A tryptophan in a helix, set among aromatic and aliphatic neighbors, marked the site studied on a DUF4019 domain-containing protein from an unclassified Pseudoalteromonas. The binder was a nanobody, numbered here sequentially along its chain. All structures and effects on binding were computed, and none was tested by experiment.

Target sequence: MKKLLASLLWCVALTASAANESGEQVAEQWLSVVDAGNYGQSWQQSGTLFQSQVSKSQWQQALNSVRMPLGEAIKRQQTRVEKHSQLPGVPDGDYLIIQYQTEFKNKQDATEMLTLAKQPDGWHPVGYFIK

Starting nanobody: QVQLVESGGGLVQAGGSLRLSCAASGSISNVLTMGWYRQAPGKQRDFLAVISSRGSTRYADSVKGRFTISRDNAKNTAYLQMNSLKVEDTAVYYCAAYIFALSPEAYWGQGTQVTVSS

In silico complex, binder last:
Amino acid sequence: MKKLLASLLWCVALTASAANESGEQVAEQWLSVVDAGNYGQSWQQSGTLFQSQVSKSQWQQALNSVRMPLGEAIKRQQTRVEKHSQLPGVPDGDYLIIQYQTEFKNKQDATEMLTLAKQPDGWHPVGYFIK
Amino acid sequence: QVQLVESGGGLVQAGGSLRLSCAASGSISNVLTMGWYRQAPGKQRDFLAVISSRGSTRYADSVKGRFTISRDNAKNTAYLQMNSLKVEDTAVYYCAAYIFALSPEAYWGQGTQVTVSS
């Protein structure tokens, strides 16, 4: 008597490659922090150029004023990414501008734009705009 | 929403001075970085100067030593003092405001005409 053991064990070992945080990954993580209302943390993660221009408490007040009327973020889709070496009124460098189309509870058709600057330790947010 | 209103433009003779004002209003006006740009007919909008809410300034090379940006945070108002004006300074002058210093988009005023006659 032959026992039928059909066992197809297909184990694919997914090795995590060493992650280099792209500007796009940093942006998504940072927007998560903002969406959660952790505005102080969002300031802590911003670039030094931003921190020299805006205090933590000013930033917390500004984000609260802008984000509270919008309600919770429901859906966000990246729509464009642009690289720049020059931006008006700031030193030349490596900049990334990322555009999103975002649905909030109280605004179904918002555009978010995030500017990141490259620093020696990686990408950091330095600009944020909602319309 | 941020609203910006420029004032102080007009006609001035070459070598003269003019002071522009930009009053900001709205829920976040006290945290804005504010700047001045100008646009002559048929040209791109040119950066002139910027001032952060903490008072840090940066100037275009073309206007260093002649133009001074300042602000009054109690009034949420930025100023551009323009000295030693030249005919080449004739343009529409725009106020700009950013939530961050490096926003790719700005809130813009409607502009104020500056005309420098020889």
């Amino acid at each position: 008597m032959k026992k039928l053991l059909a066992s197809l064990l297909w184990c694919v070992a997914l090795t995590a490659s060493a992650a280099n945080e792209s500007g796009e990954q940093v942006a998504e993580q940072w927007l998560s922090v903002v969406d959660a209302g952790n505005y102080g943390q969002s300031w802590q993660q911003s670039g030094t150029l931003f921190q020299s221009q805006v205090s933590k408490s000013q930033w917390q007040q500004a984000l609260n004023s802008v984000r509270m009327p919008l309600g919770e973020a429901i859906k966000r889709q990246q729509t464009r990414v642009e690289k720049h070496s020059q931006l008006p009124g700031v030193p030349d460098g490596d900049y990334l501008i990322i555009q999103y189309q975002t649905e909030f509870k109280n605004k179904q058709d918002a555009t978010e734009m995030l500017t990141l600057a490259k620093q020696p330790d990686g990408w950091h947010p330095v600009g944020y705009f909602i319309k | 929403q941020v609203q910006l209103v420029e004032s102080g433009g007009g006609l001035v003779q070459a070598g003269g001075s003019l002071r522009l004002s930009c009053a900001a209003s709205g829920s976040i006006s006290n945290v804005l970085t504010m700047g001045w740009y100008r646009q002559a007919p048929g040209k791109q909008r040119d950066f002139l100067a910027v001032i952060s809410s903490r008072g840090s300034t940066r100037y275009a090379d073309s206007v260093k030593g002649r133009f001074t940006i300042s602000r009054d945070n109690a009034k949420n108002t930025a100023y551009l003092q323009m000295n030693s004006l030249k005919v080449e300074d004739t343009a529409v002058y725009y106020c700009a405001a950013y939530i961050f210093a490096l926003s790719p988009e700005a809130y813009w005023g409607q502009g104020t005409q500056v005309t420098v006659s020889s």

Initially, the binder's CDR3 lay against target Trp59 and the strand around Tyr128, CDR1 rested on the helix bearing Ala62, and CDR2 met Gln53 and the Gly89 loop. Each mutant was compared with the parent sequence, the best design up to that point.

The first mutant, with threonine in place of Arg58 in CDR2, scored level with the parent sequence and was not kept. Arginine had lain against target Gly89 and Val90. Threonine gave up Val90 but hydrogen-bonded to the Gly89 backbone, apparently an even exchange.

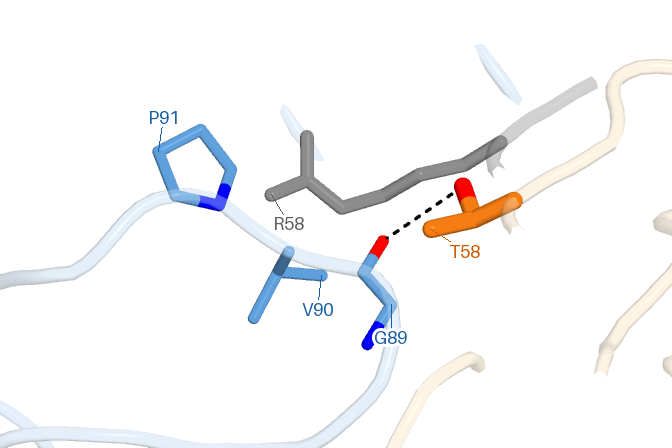
Threonine in place of Arg58 near target Gly89, Val90 and Pro91, with the old side chain gray, the new one orange and target residues blue. Here and below, any dashes link polar atoms that lie close in one sampled model; only those that persist from model to model count as bonds in the text.

Tyrosine in place of the binder's Ser52, also in CDR2, had a positive predicted effect and was carried forward. Both residues touched target Gln53, but tyrosine also reached the Gly89 backbone with a hydrogen bond, probably tying two parts of the site together. CDR1 shifted as well, with Leu32 gaining target contacts as Ile28 and Val31 lost some.

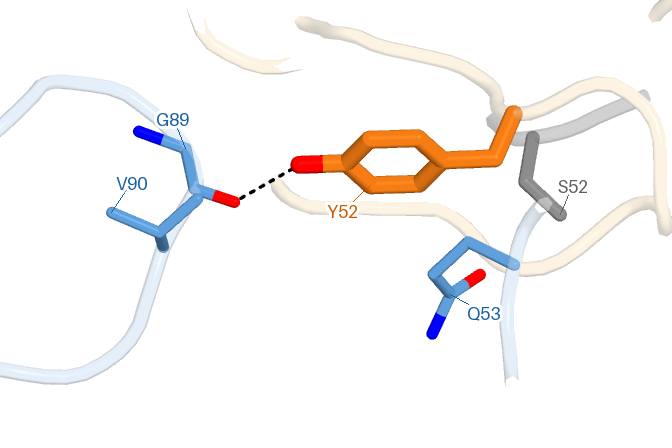
Tyrosine in place of Ser52, with target Gln53, Gly89 and Val90.

With phenylalanine in place of Tyr107 in CDR3, the mutant scored below the parent sequence. The ring still met target Phe129, but the hydrogen bond to the Ile130 backbone disappeared with the hydroxyl, a likely cause of the decline.

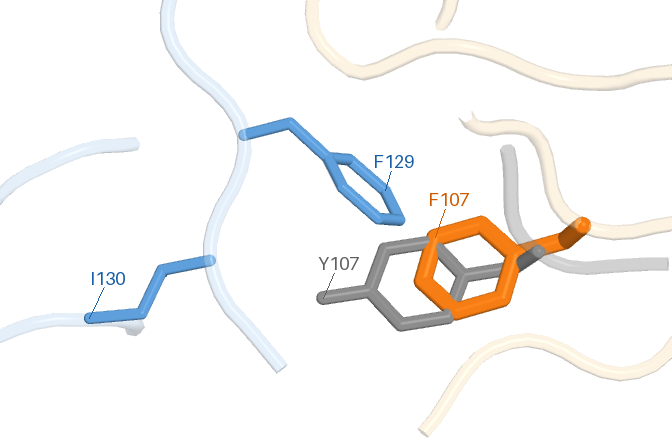
Phenylalanine in place of Tyr107, beside target Phe129 and Ile130.

For phenylalanine in place of Leu32 in CDR1, the predicted effect was negative. Leucine had fitted among target Val54, Gln58, Trp59 and Ala62. The ring lost Trp59, and CDR2 lost hydrogen bonds to the target, suggesting that the extra bulk displaced the neighboring loop.

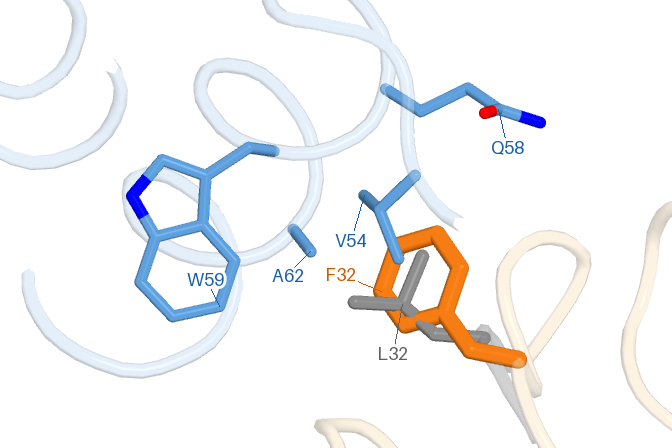
Phenylalanine in place of Leu32, among target Val54, Gln58, Trp59 and Ala62.

Methionine in place of Tyr107 scored below the parent sequence. Like phenylalanine, it preserved nonpolar contact with target Phe129 but could not donate a hydrogen bond to Ile130.

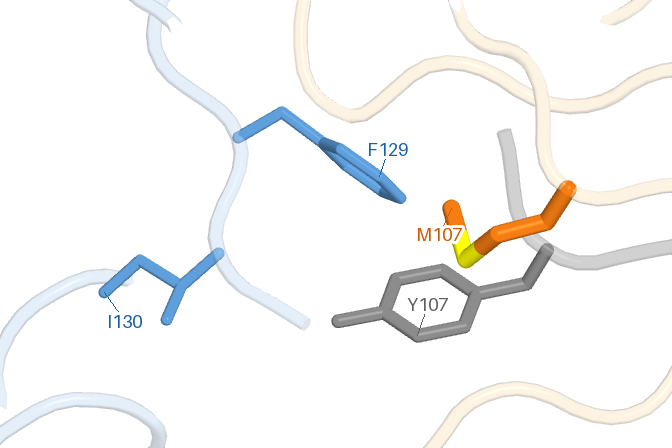
Methionine in place of Tyr107, with target Phe129 and Ile130.

Valine in place of Tyr107 gave a negative predicted effect. This short side chain had no stable hold on the target. All three replacements had forfeited the Ile130 bond, implying that tyrosine's reach and hydroxyl both mattered.

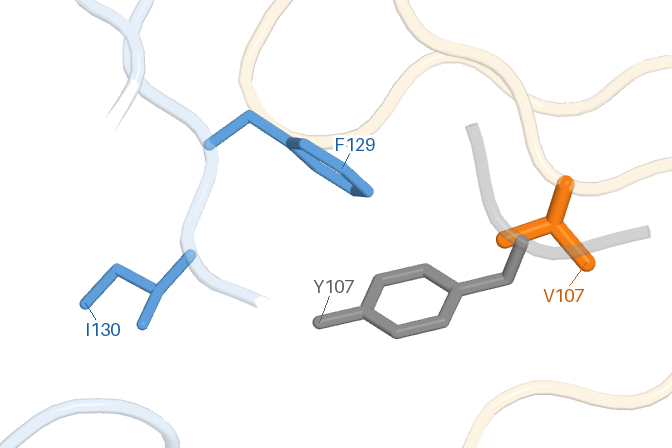
Valine in place of Tyr107, near target Phe129 and Ile130.

The mutant with histidine in place of Phe100 in CDR3 scored far below the parent sequence. Phenylalanine had nestled against target Trp59 and Tyr128. The mutant could not be positioned reliably, so its contacts were unknown, but a polar ring plausibly suited this hydrophobic patch poorly.

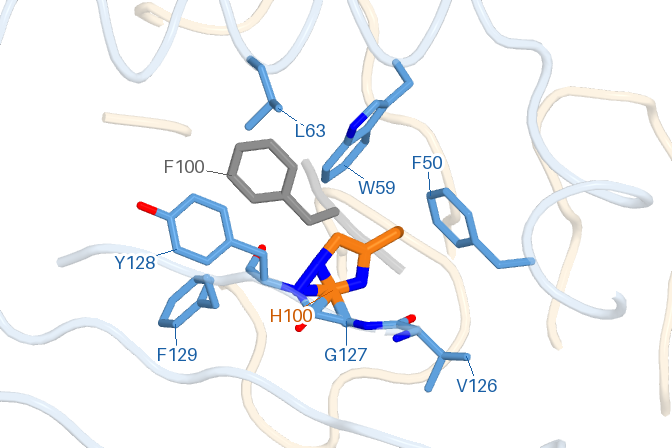
Histidine in place of Phe100, with target residues including Phe50, Trp59 and Tyr128.

With proline in place of Ala106 in CDR3, the predicted effect was negative. Alanine had only grazed target Phe129, and proline made no lasting contact. A backbone hydrogen bond between binder Arg54 and target Gln53 was also lost, perhaps because the constrained loop altered the fit.

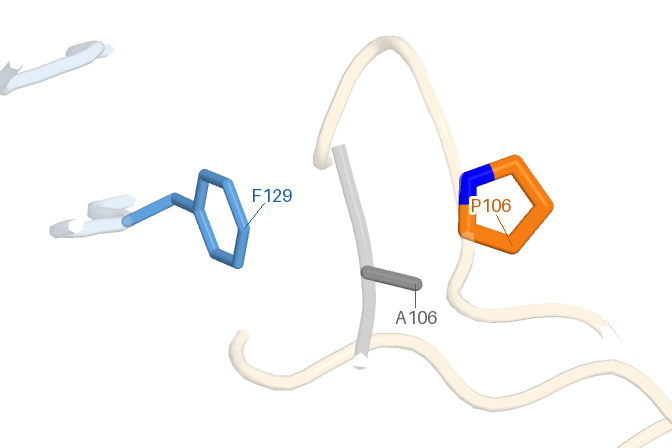
Proline in place of Ala106, near target Phe129.

Isoleucine in place of Arg54 in CDR2 scored below the parent sequence. Arginine had formed hydrogen bonds with the backbone of target Gln51, Ser52 and Gln53, and touched Ser55. Isoleucine, whose side chain cannot donate such bonds, only leaned on Gln53, and the bond from binder Tyr107 to target Ile130 vanished too.

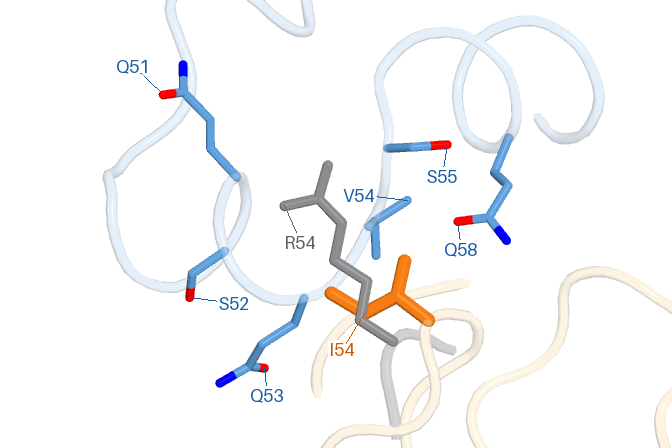
Isoleucine in place of Arg54, alongside target Gln51 through Ser55 and Gln58.

One CDR3 mutant combined tyrosine in place of Ile99, leucine in place of Phe100 and tyrosine in place of Ala101, with a negative predicted effect. Position 99 traded target Ala62 for Phe129, leucine retained Trp59 and Tyr128, and Tyr101 settled against Phe50, Gln53, Val54 and Val126. Despite this added packing, Tyr107 lost its bond to the target. No single replacement could be blamed.

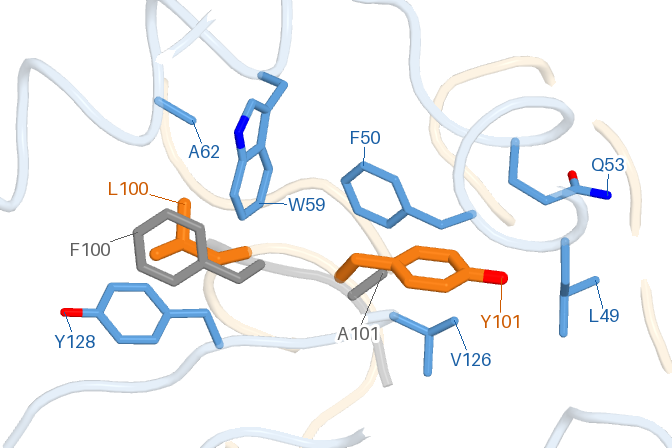
Leucine in place of Phe100 and tyrosine in place of Ala101, with target Phe50, Gln53, Trp59, Val126 and Tyr128.

Tryptophan in place of Ile28, methionine in place of Phe100 and leucine in place of Glu105 together scored above the parent sequence, and all were retained. In CDR1, isoleucine had touched only target Val66, whereas tryptophan spanned Trp59, Ala62, Leu63, Val66, Tyr128 and Ile130. Met100 lay against Phe50 and Val54, leaving the patch that phenylalanine had occupied. Leu105 kept target Met113 and Phe129 while surrendering a salt bridge to Lys131. Broader hydrophobic burial may have explained the gain, although the individual contributions were not separated.

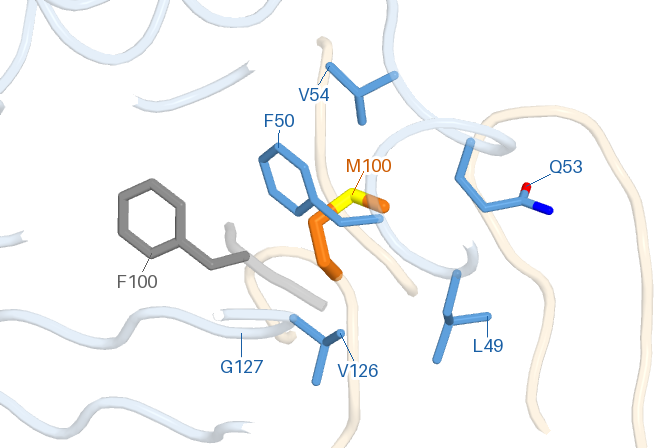
Methionine in place of Phe100 near target Phe50, Gln53 and Val54, with the old binder laid onto the new pose.

A mutant bearing glycine in place of Val31, lysine in place of Arg58 and tyrosine in place of Ile99 scored far below the parent sequence. Val31 had touched target Val54, Gln58 and Ala62, Arg58 had gripped the Gly89 loop, and Ile99 had contacted Trp59 and paired with the Tyr128 backbone. No dependable model of the complex emerged, leaving the cause unresolved.

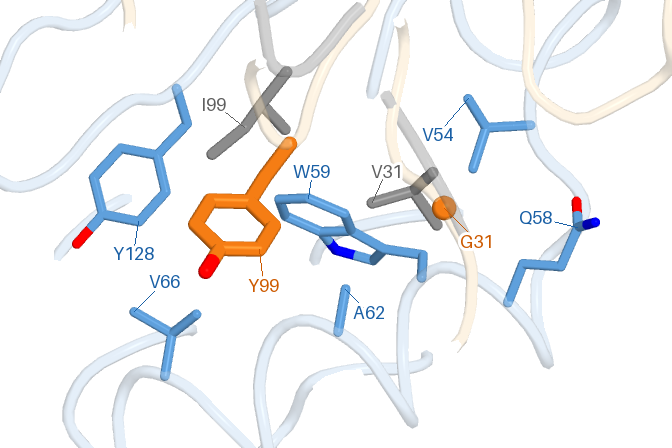
Tyrosine in place of Ile99 and glycine in place of Val31, with target Val54, Gln58, Trp59, Ala62 and Tyr128.

For phenylalanine in place of Ser53 in CDR2, the predicted effect was positive, and the mutant became the parent sequence. Serine had hydrogen-bonded to the backbone of target Gln53, while phenylalanine bonded to that residue through its own backbone. The ring gained no clear packing, so the contacts did not explain the improvement.

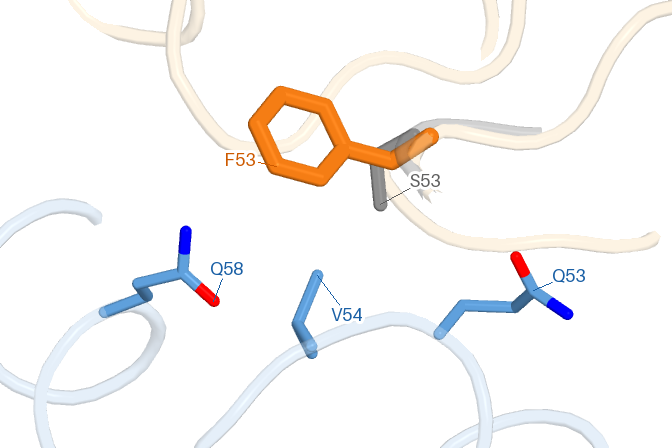
Phenylalanine in place of Ser53, near target Gln53, Val54 and Gln58.

Leucine in place of Met100 scored below the parent sequence. It kept target Phe50 and Val54 but missed Trp59, which methionine reached in this parent, presumably thanks to its longer, unbranched chain.

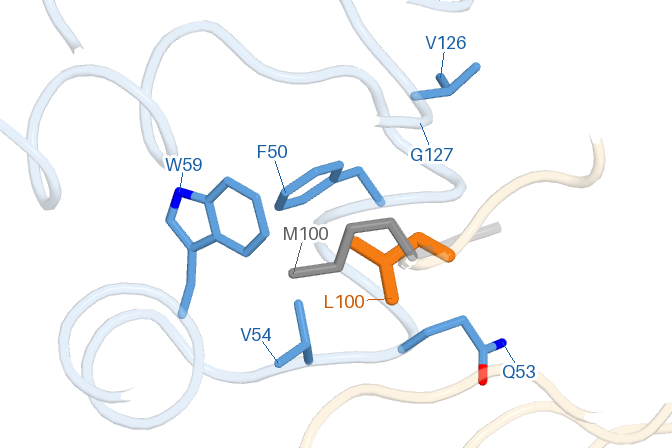
Leucine in place of Met100, among target Phe50, Val54 and Trp59.

With serine in place of Arg54, the predicted effect was strongly negative. Arginine had both packed against and hydrogen-bonded to target Gln53, which serine scarcely reached. Binder Met100 also moved from target Val54 toward Gly127 and Tyr128. Together with the isoleucine mutant, this suggested a need for both length and hydrogen-bond donors.

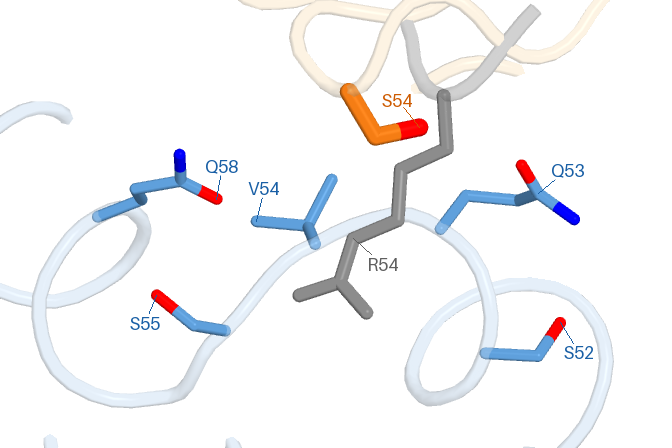
Serine in place of Arg54, beside target Ser52, Gln53 and Ser55.

Proline in place of Leu102 in CDR3 scored far above the parent sequence and was kept. Leucine had touched target Val90, and proline added Gly89. Elsewhere, binder Trp28 picked up target Ile130 and Tyr52 picked up Leu49. These modest additions hardly accounted for so large a change, but proline may have stiffened the loop in a suitable shape.

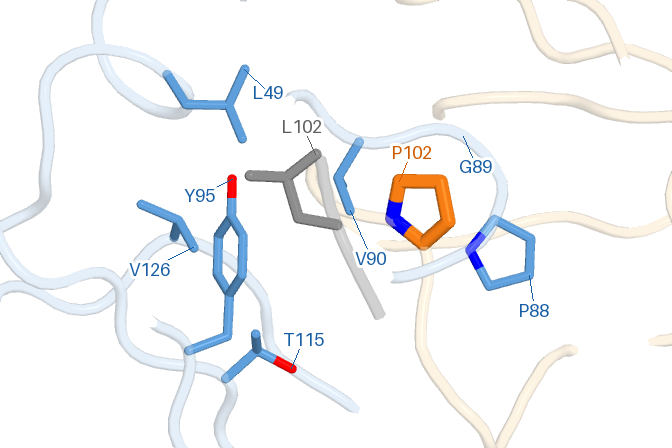
Proline in place of Leu102, with target residues including Leu49, Gly89 and Val90.

This mutant was the best overall, scoring far above the starting nanobody with a confidently modeled interface. It carried Trp28, Tyr52, Phe53, Met100, Pro102 and Leu105.

Final nanobody: QVQLVESGGGLVQAGGSLRLSCAASGSWSNVLTMGWYRQAPGKQRDFLAVIYFRGSTRYADSVKGRFTISRDNAKNTAYLQMNSLKVEDTAVYYCAAYIMAPSPLAYWGQGTQVTVSS

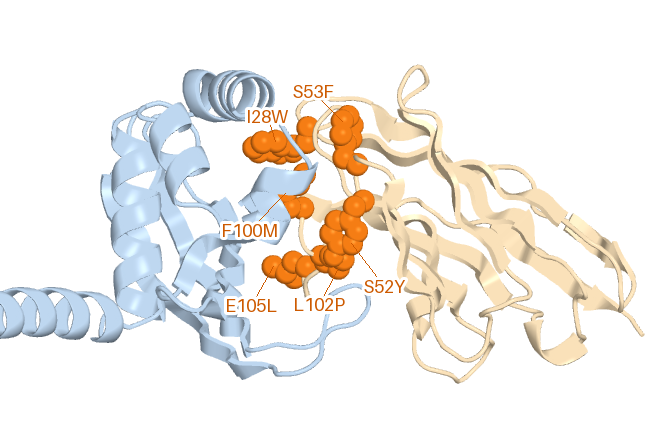
The final complex, with the target pale blue, the binder pale orange and side chains that differ from the start as orange spheres.

The predictions favored hydrophobic coverage of the target's Trp59 region, edged by hydrogen bonds to its backbone. On the binder, that meant a large aromatic at 28, a flexible nonpolar chain at 100 and leucine at 105, although these three were introduced together. Tyr52 and Pro102 suited the target's Gly89 loop, Arg54 supplied reach and donors at Gln53, and Tyr107 linked Phe129 with the Ile130 backbone. Phenylalanine was preferred at 53 for unclear reasons, and 58 tolerated threonine. The models disfavored histidine or leucine at 100, phenylalanine at 32, proline at 106, and replacements that removed the hydrogen bonds of Arg54 or Tyr107.